The target was an SCP2 domain-containing protein from Acidimicrobiaceae.

Target sequence: MESFDPEILEGLAKHEFLSQAWLEEFDNLTSRLGIEPISVSVPLRMNQLISGTPFGPEPITAHIDTTSGILEIGLGLVDEADLTITIDYETAKAMFVDMDPQRAVEAFLAGRVTVNGDITKLLGLAQVFATRDERVTAILRAITS

Starting minibinder sequence: STVEEIYEERLREAAALIVELLAGPRAREVLAKRVELRRRIMEGPTLEEKIRALDDFMAEMRQ

Predicted structure:
């Protein structure tokens, strides 16, 4: 594994997970470090409704699309998704920022995460976690409140 | 309180086992089985029945 220089991430402002400032800082840092888009061979189009956010009572809508061969994430819902996930903000944060899929499975079993659609497509998400660059993990931890 | 603590411990244990198995050759089997486990947990009328569902699942998957 390539060694990581923590000096690059020192003194960074932290932002709320999924805020506009958070999204902009993530894009800026991944570009500066030359981090390539994540390759994903399992095709998946998935919508997420993220509830319980600090931004207001409305859930955040987002989507994931791997059908181009790389992981693409955006805000808003897409048509013709394979599945839709409803997930609470803290669970989504734990899964995405902390690399803690066990909390996501716990939340699923306890009924805090729901899945509608072709659940077998979730194997694509497992690939995303298995192939995530450790530098991305370090960035997410450095910029997230 | 004690039953709630047992339930939460079993939930963590089952979730950890699921995560482990999803990384291996049994991933598609585990994906299907965790859906049935969730159904049993959600529909179980008592914490004792939810715990039984978790214990049954872990015993089955460890065979």
């Amino acid at each position: 594994m390539e060694s990581f220089d923590p000096e690059i991430l020192e003194g960074l402002a932290k932002h709320e997970f999924l805020s506009q400032a958070w999204l902009e800082e993530f894009d800026n840092l991944t570009s500066r470090l030359g981090i390539e888009p994540i390759s994903v061979s399992v095709p998946l189009r998935m919508n997420q409704l993220i509830s319980g956010t600090p931004f207001g009572p409305e859930p955040i809508t987002a989507h994931i699309d791997t059908t181009s061969g790389i992981l693409e994430i955006g805000l808003g819902l897409v048509d013709e998704a394979d599945l839709t996930i409803t997930i609470d903000y803290e669970t989504a944060k734990a899964m995405f920022v902390d690399m803690d899929p066990q909390r996501a499975v716990e939340a699923f079993l306890a009924g805090r995460v729901t899945v509608n659609g072709d659940i077998t497509k979730l194997l694509g998400l497992a690939q995303v976690f298995a192939t995530r660059d450790e530098r991305v993990t370090a960035i997410l931890r450095a910029i997230t409140s | 309180s004690t039953v709630e603590e047992i339930y939460e411990e079993r939930l963590r244990e089952a979730a950890a086992l699921i995560v482990e198995l999803l990384a291996g050759p049994r991933a598609r089997e585990v994906l299907a089985k965790r859906v049935e486990l969730r159904r049993r947990i959600m529909e179980g009328p008592t914490l004792e029945e939810k715990i039984r569902a978790l214990d049954d699942f872990m015993a089955e998957m460890r065979q």

All structures, and every verdict on whether a mutation strengthened, weakened or maintained binding, were computed rather than measured.

The first design carried R38I, in the binder's second helix, and was computed to be strongly unfavorable. R38 had lain against target F108 and L109 while hydrogen bonding to the backbone of F108 and V113. Isoleucine, whose side chain cannot donate hydrogen bonds, kept only the L109 contact. The binder shifted, its L31 leaving target T120 and L122 and its R34 leaving F108.

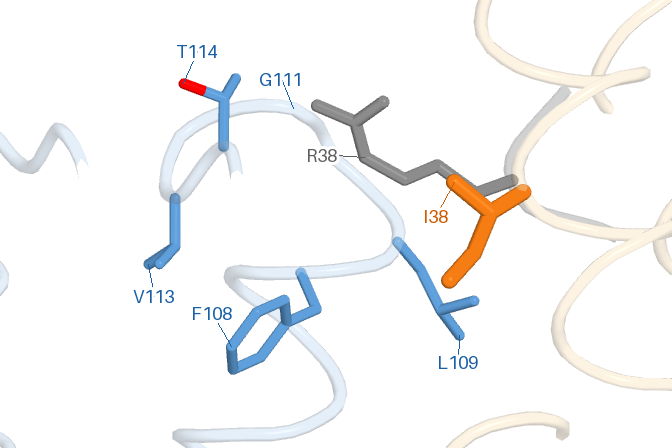
R38I near target F108, L109 and V113, with the old side chain in gray, the new one in orange and target residues in blue. Here and below, any dashes link polar atoms that lie close in one sampled model; a bond that most other predictions lack is treated as absent in the text.

Pairing A15S in the first helix with V35L in the second was expected to make little difference. Serine preserved alanine's packing against target V105 and E106 and added a hydrogen bond to the E106 backbone. Leucine settled against target F108, which valine had only grazed, but binder V19 lost target P101. The starting sequence remained the best design so far.

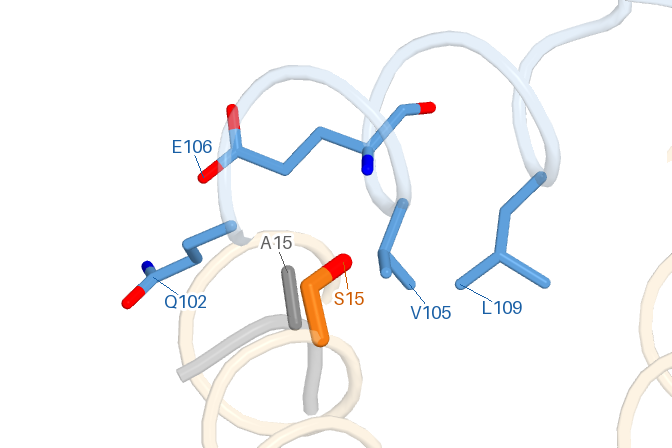
A15S beside target Q102, V105, E106 and L109.

A15M with L37F was expected to hurt greatly. The original alanine had sat against target V105 and E106, and the leucine against target L109. The variant could not be placed reliably, so its contacts were unknown. Either larger side chain might have crowded the target helix.

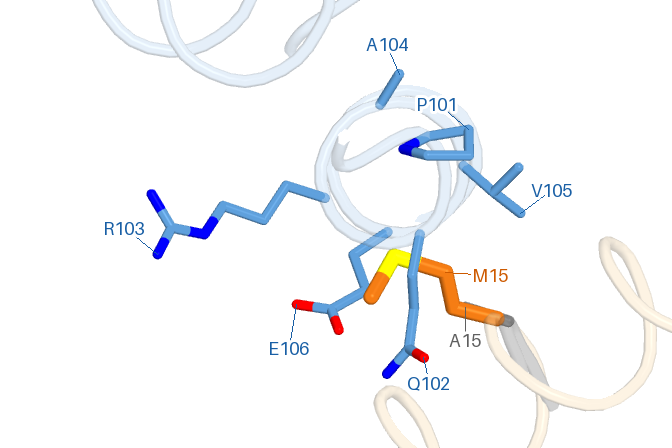
A15M laid onto the earlier design's pose, near target Q102, V105 and E106.

The combination of A15G and I41V was computed to be unfavorable. Glycine gave up the methyl group that had rested on target V105 and E106, while valine, in the second helix, scarcely reached isoleucine's partner, target L109. Glycine also tends to destabilize helices, although this design did not separate the effects of the two mutations.

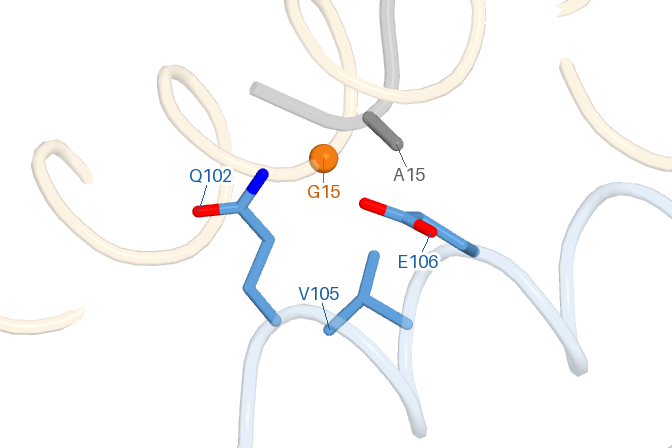
A15G opposite target Q102, V105 and E106.

A27M and M42T, both in the second helix, were together computed to be neutral. Position 27 lost its faint contact with target L123, and threonine only skimmed target G111, where methionine had packed. Binder L31 also parted from target T120 and L122, suggesting that these particular contacts were dispensable. Neither mutation was kept.

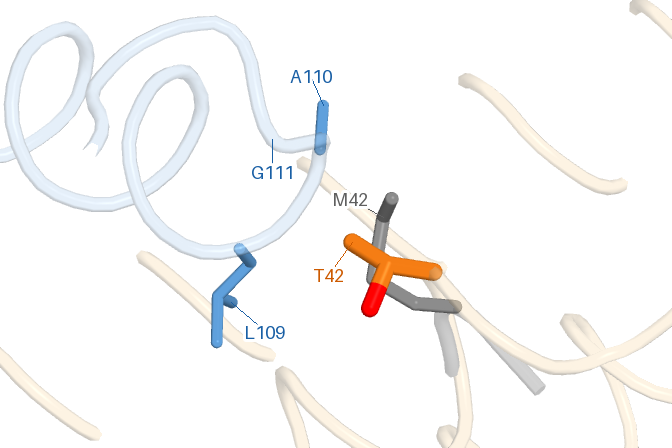
M42T next to target L109, A110 and G111.

The next design joined L11N to V35L and was computed to be highly unfavorable. No dependable arrangement of the complex emerged. Because V35L had been tolerated alongside A15S, suspicion fell on L11N, which replaced a first-helix leucine resting on target L109 with a polar amide poorly suited to that hydrophobic neighbor.

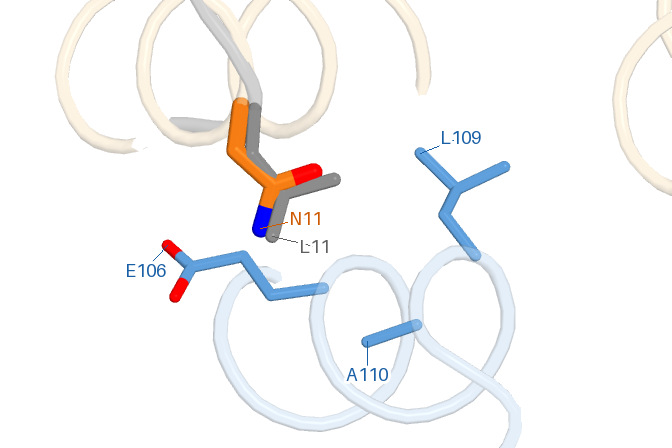
L11N overlaid on the earlier design's pose, with target E106, L109 and A110.

On its own, R34N was expected to hurt severely. This second-helix arginine had leaned on target F108, but the variant's placement was too uncertain to show what replaced that contact. Asparagine favors helices poorly and holds its polar group near the backbone, either of which might have been costly beside an aromatic ring.

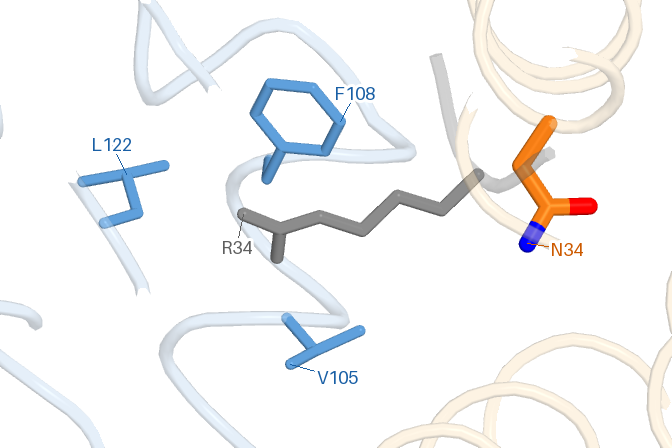
R34N superimposed on the earlier design's pose, near target V105, F108 and L122.

R28Q, early in the second helix, left predicted binding about the same. Arginine had packed against target L123, whereas glutamine merely brushed L123 and T120, and binder L31 lost target L122. Neither arginine's reach nor its charge appeared essential here.

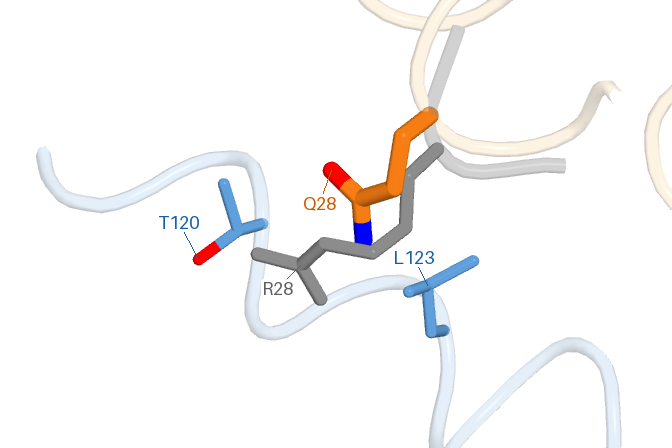
R28Q alongside target T120 and L123.

Combining A15G with R38H was computed to be very unfavorable. Glycine again loosened the fit against target V105 and E106. Histidine retained the packing and backbone hydrogen bond at target F108, but lost the bond to V113 and the contact with L109, probably for lack of reach. Binder L31 also came away from target T120 and L122.

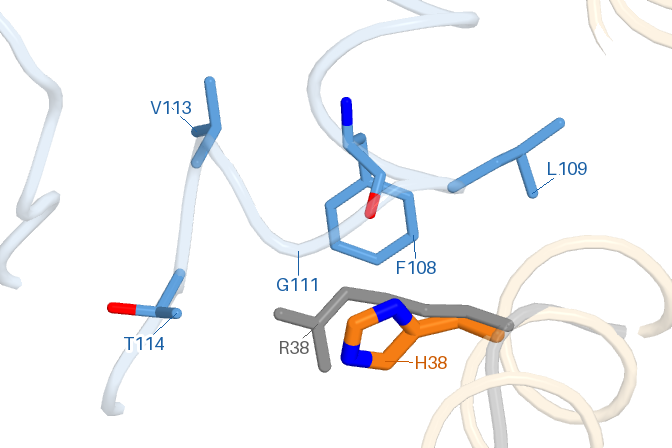
R38H facing target F108, L109, G111 and V113.

R38M alone was expected to hurt substantially. Methionine lay against target F108 and I119 but made none of arginine's hydrogen bonds, while binder L31 lost target T120 and L122 and binder R34 lost F108. A long, flexible side chain apparently could not stand in for one that also bonded to the target backbone.

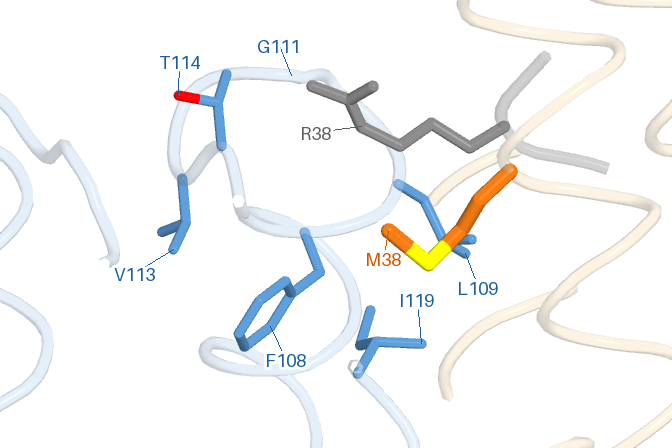
R38M among target F108, L109, V113 and I119.

Little change was computed for I41L. Leucine met target L109 as isoleucine had, so this hydrophobic contact seemed indifferent to where the side chain branched. The starting sequence was still the best design so far.

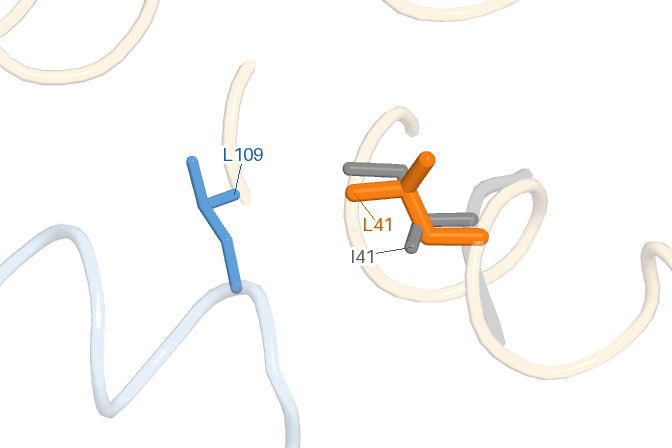
I41L beside target L109.

A design bearing A15L and M42Q was computed to be strongly unfavorable. The former contacts, A15 with target V105 and E106 and M42 with target G111, could not be followed because the variant had no trustworthy placement. Since position 42 had accepted threonine, and the design containing A15M had also fared badly, excess bulk at position 15 was the likelier cause.

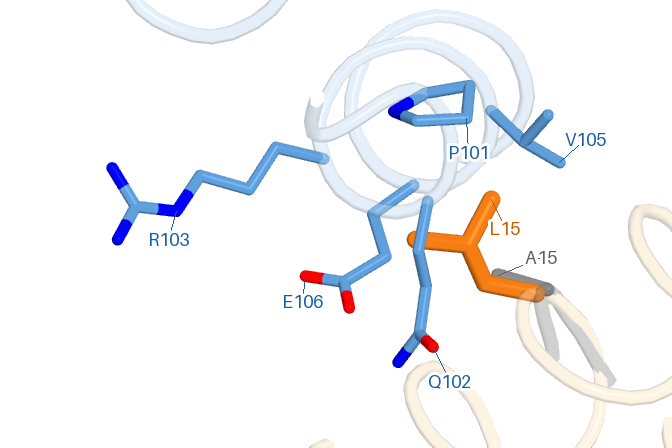
A15L laid onto the earlier design's pose, beside target Q102, V105 and E106.

R12E, in the first helix, together with I41V was expected to help. Position 12 kept its backbone hydrogen bond to target Q102 and gained packing against target E106, although this brought like charges close together. Valine made only glancing contact with target L109, where isoleucine had packed. These contacts did not readily explain the gain, and neither mutation could be credited alone. Both were carried forward in the new best design so far.

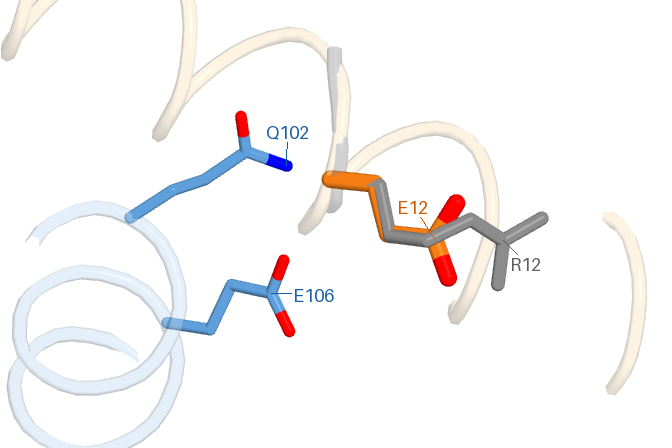
R12E near target Q102 and E106.

On this background, R38H was expected to hurt greatly. Histidine again held on to target F108 but lacked arginine's hydrogen bond to V113 and its packing with L109, and binder V19 lost target Q102. With no accompanying mutation, the comparison showed that histidine itself was a poor substitute, presumably because it could not span the site.

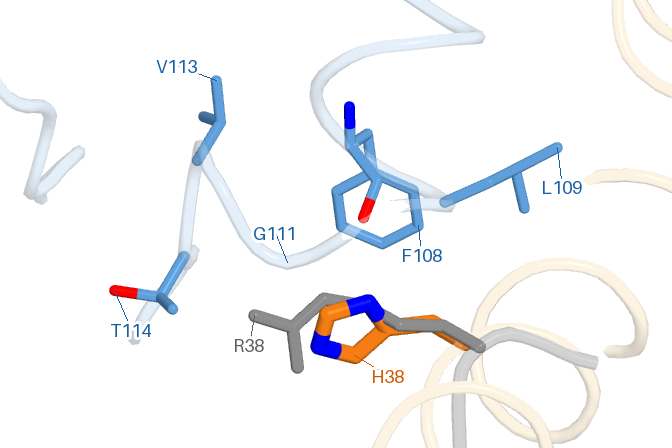
R38H with target F108, L109, V113 and T114.

R34A was computed to be favorable. Arginine's packing against target F108 gave way to light contact with F108 and L109, and binder V19 gained target V105. The earlier penalty for asparagine was therefore unlikely to reflect simply the loss of arginine. A small, nonpolar, helix-favoring residue may have let the binder settle more comfortably. R34A joined R12E and I41V in the best design so far.

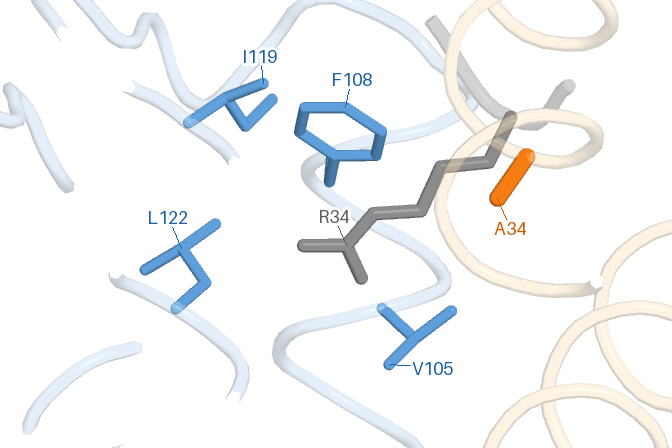
R34A amid target V105, F108, I119 and L122.

Introducing L11Y and R38V together was expected to hurt. Tyrosine kept leucine's contacts with target E106 and L109 and added A110, while valine retained packing on target F108 without arginine's hydrogen bonds. The binder moved: its Y7 bonded to the backbone of target L109, its R39 met I119 and its V41 met L109. In exchange, binder E12, I18 and V19 lost their respective contacts with target Q102, L109 and V105. The new interactions evidently did not repay the losses.

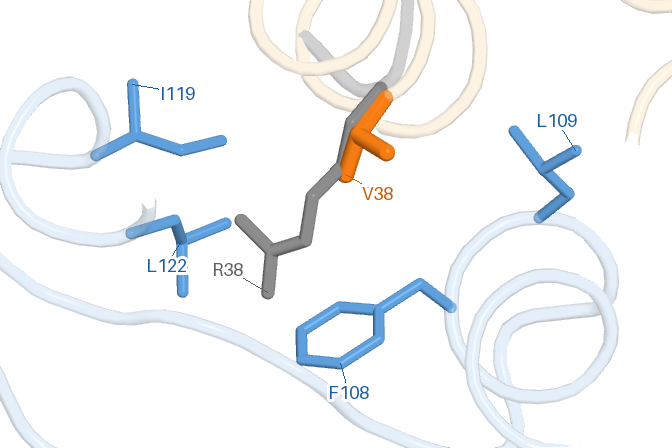
R38V with the old binder laid onto the new pose, near target F108, L109, I119 and L122.

The charge reversal R28E was expected neither to help nor to hurt. Glutamate scarcely reached target L123, against which arginine had packed. As with glutamine, the result suggested that charge mattered little at this position, and R28 was retained.

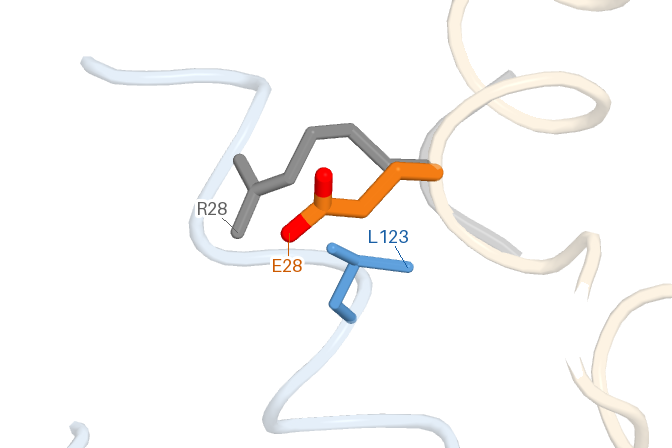
R28E next to target L123.

E12R and L22V, both in the first helix, were jointly computed to be favorable. The restored arginine kept the backbone hydrogen bond to target Q102 and the packing against E106, now without a like charge beside that glutamate. Valine, like leucine, only grazed target L123, and binder R28 lost its packing there. Relief of repulsion was a plausible explanation, though the mutations were not separated. This became the best design so far.

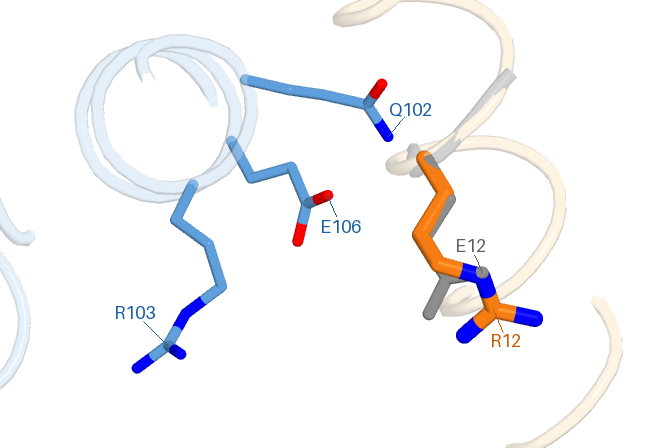
E12R opposite target Q102, R103 and E106.

E13A with V22L produced no appreciable change in predicted binding. Position 13, in the first helix, made no lasting target contact with either side chain, and position 22 stayed at the fringe of target L123. The tolerated return to leucine hinted that E12R had mattered more than L22V in the preceding design. Neither new mutation was kept.

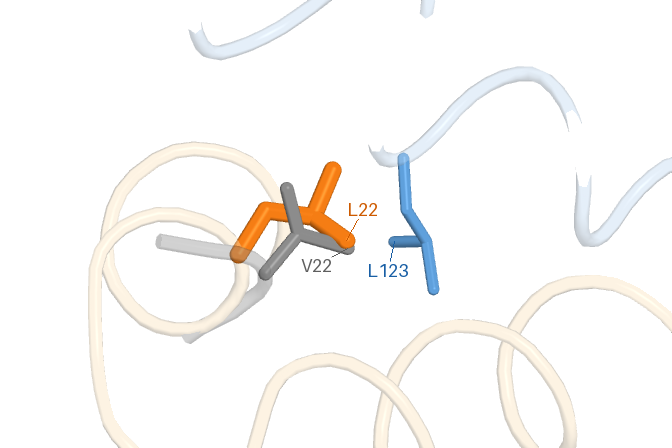
V22L alongside target L123.

The best design overall thus differed from the start by L22V, R34A and I41V, with position 12 back at arginine. It was computed to be far more favorable than the starting design, and its interface was predicted with confidence.

Final sequence: STVEEIYEERLREAAALIVELVAGPRAREVLAKAVELRRRVMEGPTLEEKIRALDDFMAEMRQ

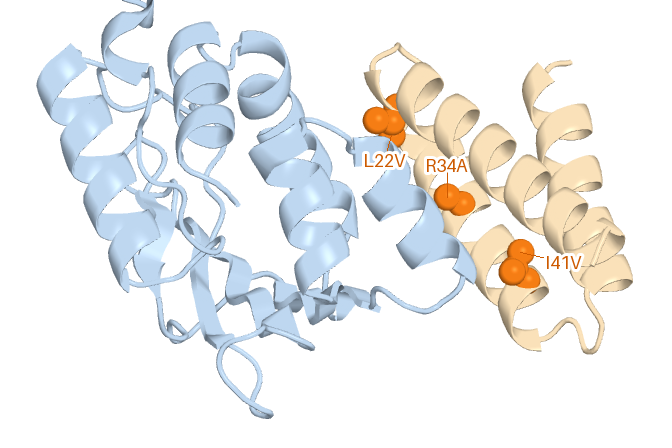
The whole final complex, with the target in pale blue, the binder in pale orange and side chains that differ from the start as orange spheres.

Above all, the predictions favored arginine at binder position 38, where it packed against target F108 and L109 and hydrogen bonded to the backbone of F108 and V113. Every design that replaced it fared worse. Around this anchor they favored hydrophobic side chains: binder L11, I18 and L37 against target L109, V19 against target P101 and Q102, and L31 against target I119, T120 and L123. Of these, I18, V19 and L31 were never varied, so their roles rested on the modelled contacts alone.

The predictions also favored a small side chain at position 15, alanine or serine, facing target V105 and E106, and alanine at position 34 near target F108. Position 12 bonded to target Q102 through its backbone, with arginine probably preferable to glutamate beside target E106. Binder positions 22, 27, 28, 35, 41 and 42 appeared more permissive. Besides replacing R38, the clearest change to avoid was asparagine at 34. Designs with paired mutations also cautioned against glycine or bulky residues at 15, a small polar residue at 11 and, less certainly, phenylalanine at 37.